Fitting a nanobody to the helical face of a plasmid stabilization protein

This site asked a binder to handle oil and charge side by side. On the plasmid stabilization protein from Bacteroidota, helices presented the nonpolar I15, L18, V21 and I36 among the acidic E14, D19, E25, D26, E40 and E47, with the basic R6 on a strand. Covering the greasy patches meant approaching charged groups that needed either water or a partner.

The target sequence was: MTDNYRIIFHPLAEIEYLDSVSWYEDNRTGLGIQFIREIEKKLNIIETNPYLYPIKKQMFREAVIDVFPYVIVYKIYKRKKSITIYSVFHTSRNPALKYRR

The starting binder, a nanobody of 115 residues, was: QVQLVESGGGLVQAGGSLRLSCAASGFTLSNYLVYWYRQAPGKEREWVAAIGFSGSLTEYADSVKGRFTISRDNAKNTVYLQMNSLKPEDTAVYYCYVRRGEKYWGQGTQVTVSA

Co-folded model of the target and the binder:
Amino acid sequence: MTDNYRIIFHPLAEIEYLDSVSWYEDNRTGLGIQFIREIEKKLNIIETNPYLYPIKKQMFREAVIDVFPYVIVYKIYKRKKSITIYSVFHTSRNPALKYRR
Amino acid sequence: QVQLVESGGGLVQAGGSLRLSCAASGFTLSNYLVYWYRQAPGKEREWVAAIGFSGSLTEYADSVKGRFTISRDNAKNTVYLQMNSLKPEDTAVYYCYVRRGEKYWGQGTQVTVSA
């Protein structure tokens, strides 16, 4: 790997992520911390191996979170050397919302 | 050169207040989520608060909710942590953190709360 890809959050993905953190922390002290840890772990993998996870639709890739019912939806922008996180998506939601941005 | 620098730590009595600052240089902070973490002696680094890039979305660990307020001033390229009603268990080194291609941590600022 010659250059690091920059991870950027789409505004709606930021909302989804921070709302989820709040929801878990409200349910149990420390659960929001665990959620952040798991998301950051997956972002580290994506950052170092952007092409590891499969394309599901229209060049969007999906990385499943092992411990929480969430998927990170992202897209690689090779020329910009960036990765945009399009959704931090709870798997019980309507899947049509996953790619609507 | 990309850098995060925390300041504002110190010694304070229980019930007191401190305001921490995290100033960024070498990049524009407004496009990034910013986190505050803390690490007490002998403990794992733990998350304290997060703020979205617009500043309207903030989240807190339960242990600090209602006492700490995270805010940002994008014109000054700085994020703040207002810490009120401080307790001895808030004693730690406080770090700001940004993911920007690489992971950037500040050097940390010591907060000590005496009984």

Residues are numbered sequentially along each chain, without an antibody numbering scheme. All structures and effects on binding here are a model's computed estimates, and none was measured. Each mutant was made from, and compared with, the best design up to that point, called the template.

The R99F variant, altered in CDR3, was predicted to be a weaker binder than the template. The binder's R99 had formed salt bridges with target E40 and E47, hydrogen-bonded to N44 and the E40 backbone, and rested against I7 and L43. Phenylalanine could supply only the nonpolar part, which probably explains the loss, although the mutant could not be placed reliably.

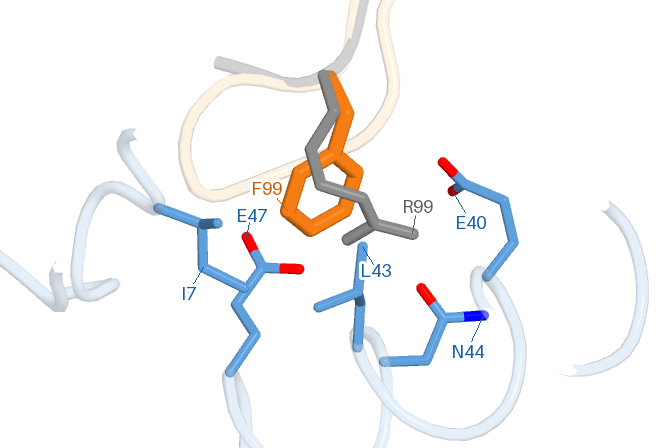
R99F overlaid on the template's pose near target E40, N44 and E47, with the old side chain gray, the new one orange and target residues blue. Here and below, any dashes link polar atoms that lie close in one sampled model; the discussion ignores those that don't recur across predictions.

The binder with R99E and R100F, both in CDR3, underperformed the template by a wide predicted margin. Its pose was uncertain. Removing the binder's R100 took a positive charge away from target R6, but glutamate at 99 would have faced the target's acidic E40 and E47. That repulsion was a plausible cause, though the mutations were not separated.

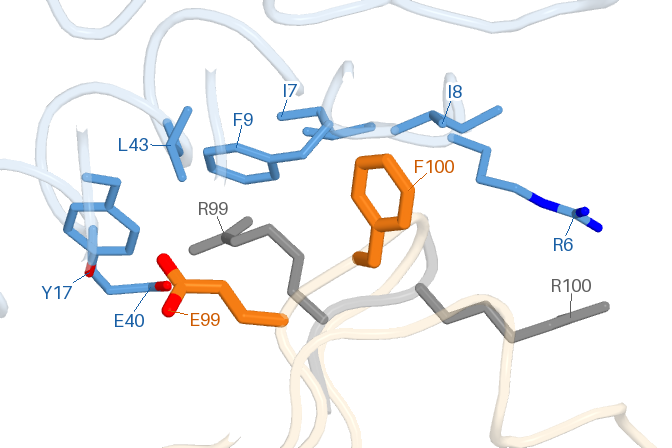
R99E and R100F overlaid on the template's pose near target R6, E40 and L43.

With G52V in CDR2 and R100A in CDR3 introduced, the predicted affinity rose. Valine settled against target E14 and L18, which glycine had only grazed, and alanine removed the like charge beside target R6. Filling a gap and easing repulsion could each have helped, so neither earned sole credit. Both were carried into the new template.

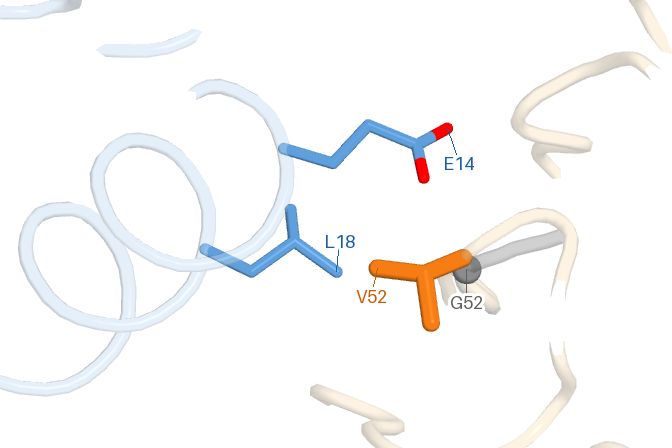
G52V beside target E14 and L18.

When the binder was given G101T in CDR3, it was expected to bind about as strongly. Glycine had skimmed target Y5, R6, I7 and E47, while threonine leaned on R6. The added contact apparently offered little, and glycine stayed.

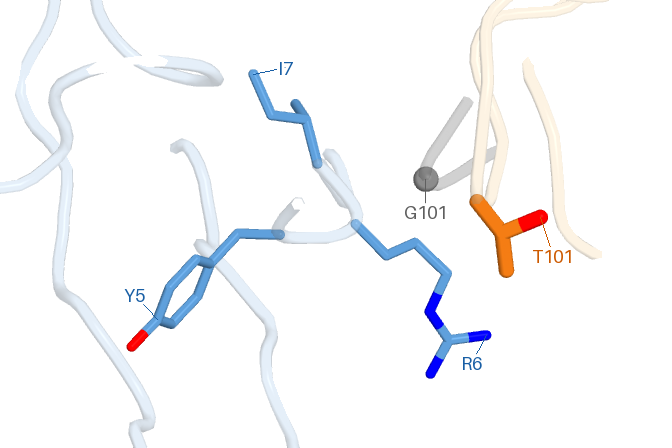
G101T beside target Y5, R6 and I7.

Under Y35L in CDR1, the computed affinity moved sharply downward. The binder's tyrosine had hydrogen-bonded to target Y17 and E40. Leucine is shorter and has no hydroxyl, so it could not replace those bonds. No dependable pose emerged to show whether the ring or the hydroxyl was missed more.

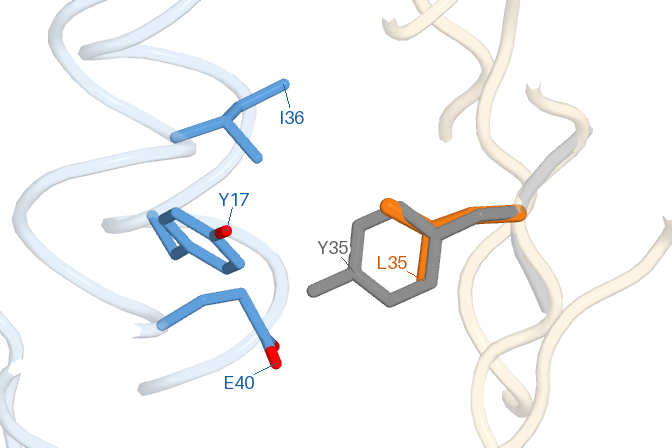
Y35L overlaid on the template's pose near target Y17, I36 and E40.

The variant with L33S in CDR1 and E59D in CDR2 was modelled as a much weaker binder. The binder's L33 had covered target E14, Y17 and L18, while its E59 lay against L18 and S22 and hydrogen-bonded to S22. Both replacements were smaller and probably left nonpolar surface uncovered, but the pose was unresolved and the blame could not be divided.

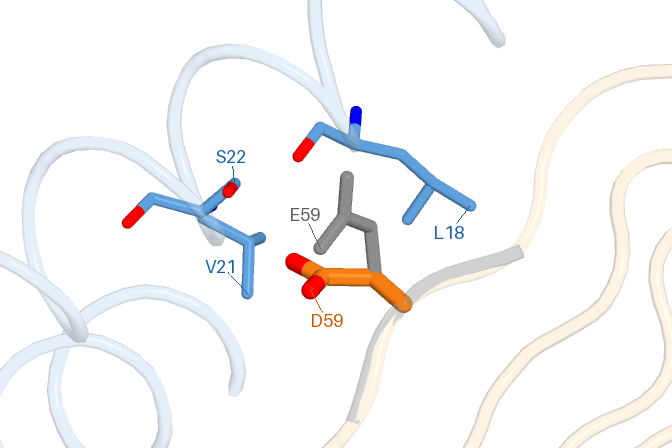
E59D overlaid on the template's pose near target L18, V21 and S22.

The binder with L57R in CDR2 was predicted to outbind the template by a large margin. Arginine kept leucine's contacts with target I15 and L18, and added a salt bridge to D19 and a hydrogen bond to the L18 backbone. Its long stem and charged tip seemed well suited to a greasy patch bordered by an acid. This mutant became the template.

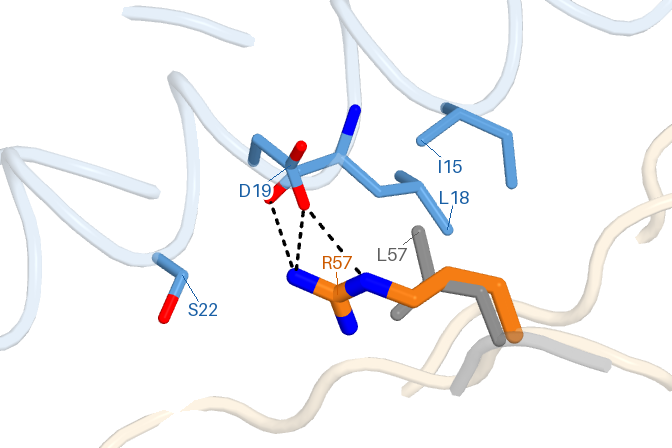
L57R beside target I15, L18, D19 and S22.

With V52L and R57D introduced in CDR2, the predicted affinity fell steeply. Aspartate would have set a negative charge where the binder's arginine had paired with target D19, and leucine may have crowded target E14 and L18. The charge reversal seemed the likelier culprit, but without a trustworthy pose or separate mutants that remained an inference.

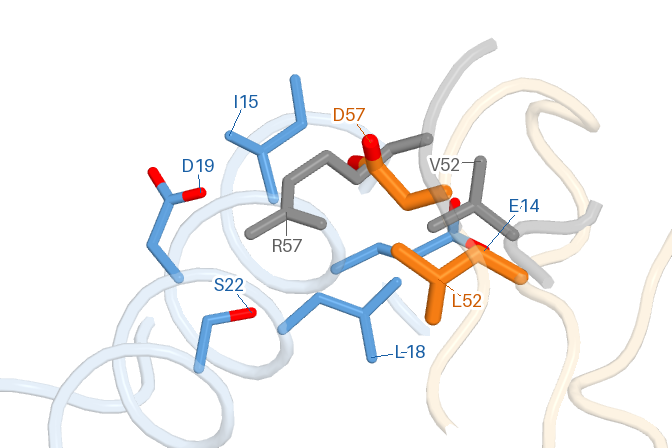
R57D and V52L near target E14, L18 and D19.

When the binder was given F53L in CDR2, it was expected to bind less strongly. Leucine retained the backbone hydrogen bond and the contact with target E14 but lost touch with P11. Aromatic rings often stack well on proline, and the smaller side chain apparently could not substitute.

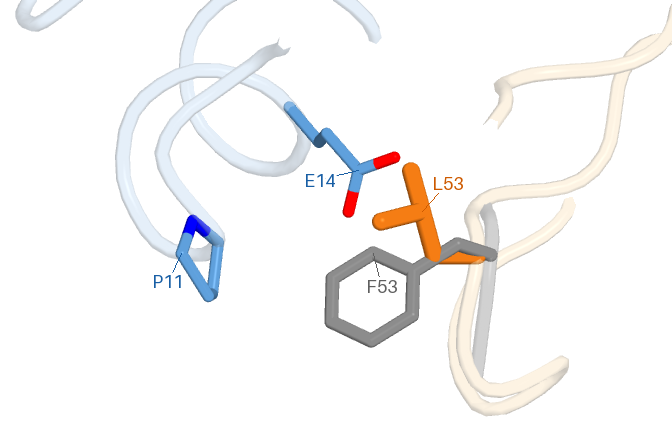
F53L beside target P11 and E14.

Under E102H in CDR3, the computed affinity hardly moved. Glutamate had only brushed target T2 and E47, and histidine lay against M1. Touching the end of the target chain, which is likely to be mobile, brought no clear benefit, and the mutation was dropped.

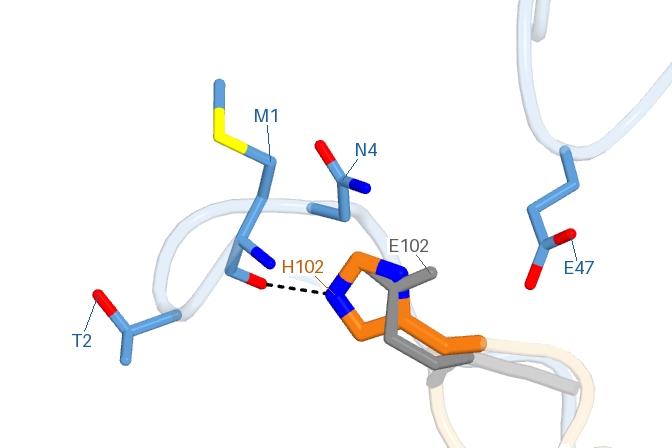
E102H near target M1, T2 and E47.

The variant with Y32W in CDR1 and V52I in CDR2 was predicted to be a far weaker binder. Tryptophan met target I8 where tyrosine had met R6, while isoleucine kept valine's contacts with E14 and L18. The binder's F53 lost its packing against target E14, and its R57 left I15, although its K103 gained a salt bridge to E47. The extra bulk may have shifted CDR2, but either mutation could have been responsible.

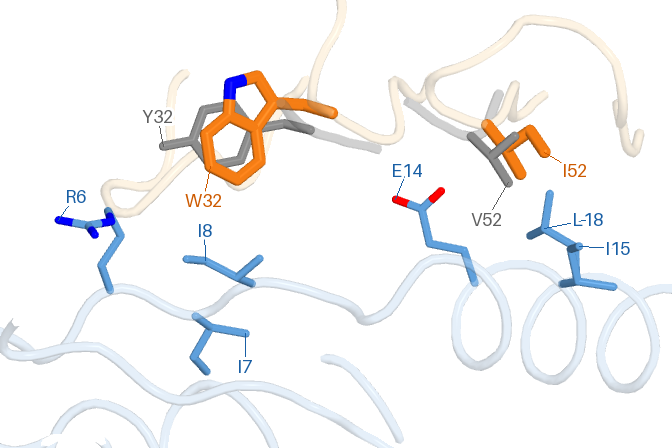
V52I and Y32W near target R6, I8, E14 and L18.

The binder with L33I in CDR1 underperformed the template in the prediction. Isoleucine touched more of the target, adding F9 and E14 to Y17. However, the binder's nearby Y35 lost its hydrogen bond to target E40 and its contact with I36. Branching closer to the backbone may have disturbed that neighbor enough to outweigh the gains.

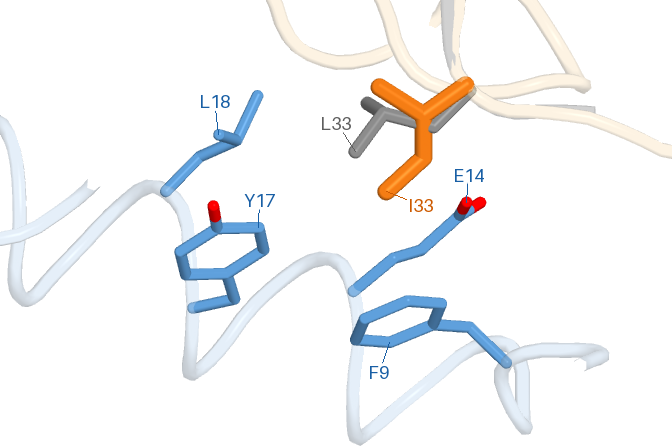
L33I beside target F9, E14, Y17 and L18.

With L33Y introduced at the same CDR1 position, the predicted affinity fell much further. Leucine had sat against target Y17, and the tyrosine mutant had no well-defined pose. The large, rigid ring probably did not fit a space that seemed particular about shape.

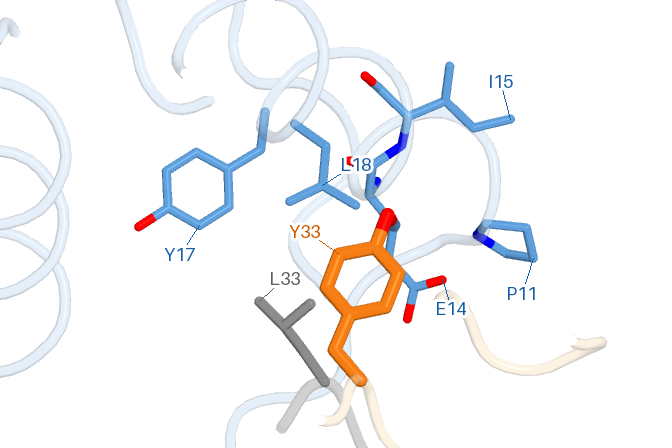
L33Y near target E14, Y17 and L18.

When the binder was given Y97F in CDR3, it was expected to bind about as strongly. Tyrosine had touched and hydrogen-bonded to target E40, whereas phenylalanine scarcely reached it, and the binder's Y35 gained contact with E40. The hydroxyl therefore looked dispensable, but tyrosine was retained.

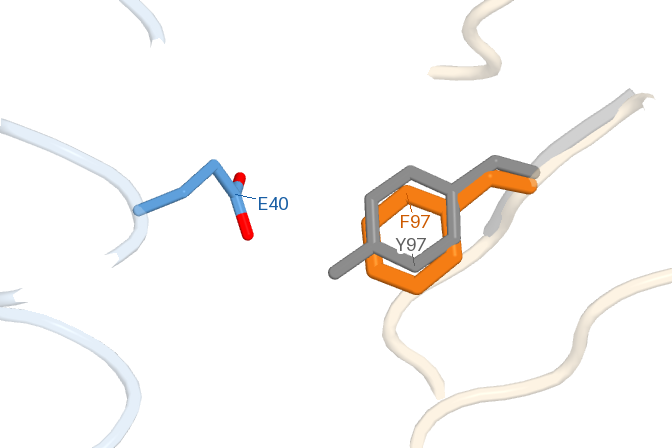
Y97F beside target E40.

Under E59I in CDR2, the computed affinity moved upward. Isoleucine gave up glutamate's hydrogen bond to target S22, kept the contacts with L18 and S22, and added V21. The binder's L33 also regained contact with target E14 and L18, while its V52 left L18, its R57 left I15 and its Y35 lost the bond to E40. Covering the L18 and V21 patch with hydrocarbon was probably worth more than keeping an acid there. The mutation joined the template.

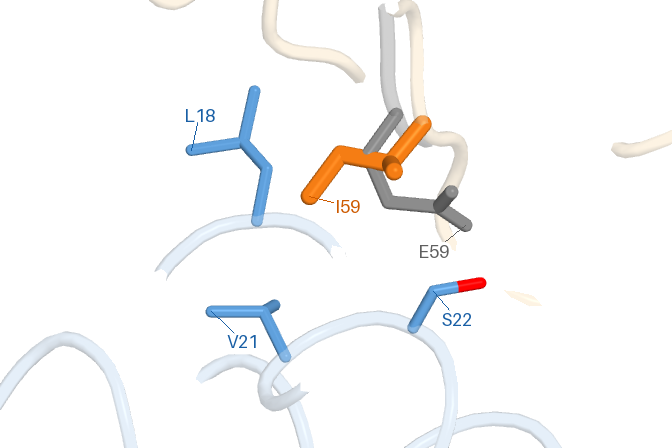
E59I beside target L18, V21 and S22.

The variant with Y32F in CDR1 and Y97A in CDR3 was modelled as a weaker binder. Phenylalanine still touched target R6 but could not hydrogen-bond to it, and alanine lost contact with E40. The binder's R99 and K103 also lost hydrogen bonds to the target's E40 backbone and N44, respectively. Since Y97F had been tolerated earlier, the missing ring at 97 was one suspect and the missing hydroxyl at 32 another.

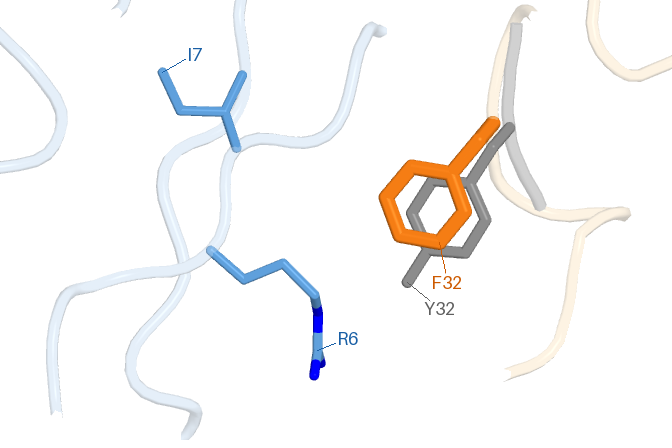
Y32F beside target R6 and I7.

The binder with L33Y, now made on the template carrying I59, was predicted to underperform it badly. The CDR1 leucine had been nestled against target E14, Y17 and L18, with a backbone hydrogen bond to E14. Again the mutant could not be placed reliably, consistent with too little room for the ring in either background.

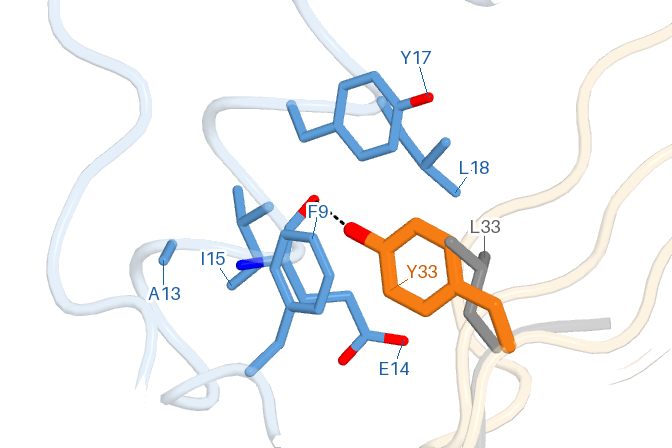
L33Y near target F9, E14, Y17 and L18.

With R57I introduced in CDR2, the predicted affinity fell sharply. Isoleucine touched target I15 but surrendered the salt bridge to D19, and a new bridge from the binder's K103 to target E47 did not compensate. Leucine had also fared much worse than arginine here, which pointed to charge pairing as this position's main contribution.

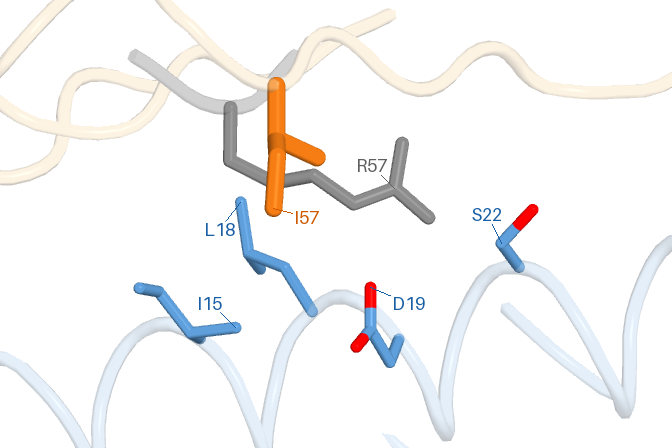
R57I near target I15, L18 and D19.

The best design overall was the E59I mutant, which carried G52V, L57R, E59I and R100A. It was predicted to bind far better than the starting nanobody, with a confidently modelled interface.

Its sequence was: QVQLVESGGGLVQAGGSLRLSCAASGFTLSNYLVYWYRQAPGKEREWVAAIVFSGSRTIYADSVKGRFTISRDNAKNTVYLQMNSLKPEDTAVYYCYVRAGEKYWGQGTQVTVSA

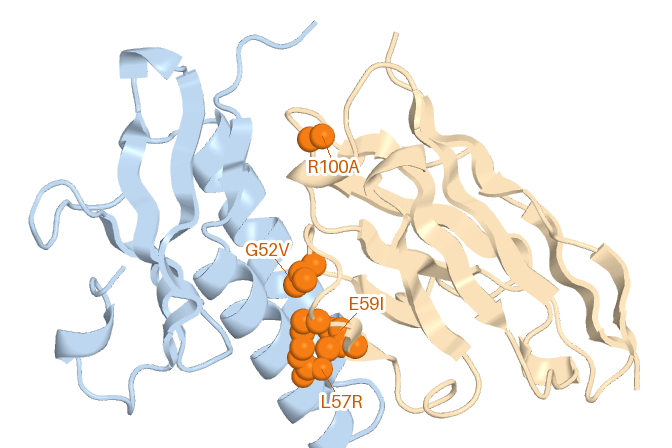
The final complex, with the target pale blue, the binder pale orange and the side chains that differ from the start shown as orange spheres.

The predictions favored a binder that met the target's acids with long, positive side chains. Arginine at binder position 57 paired with target D19, and arginine at 99 with E40 and E47. Between them, the preferred residues were leucine at 33 against target E14, Y17 and L18, tyrosine at 35 bonded to Y17, phenylalanine at 53 over P11, and isoleucine at 59 over L18 and V21. Valine at 52 and alanine at 100 were favored only as a pair. The binder's framework residues W47, D62 and K65 also contacted the target, but were never varied.

The predictions argued against acids or purely nonpolar residues at binder positions 57 and 99, reshaping the leucine at 33, and replacing the rings at 35 or 53 with leucine. More bulk at 52 and changes to Y32 looked risky, though each was tested only alongside another mutation. The hydroxyl at 97 and the substitutions tried at 101 and 102 mattered little. The favored design put closely fitting hydrocarbon on the target's nonpolar patches and positive charge within reach of the acids beside them.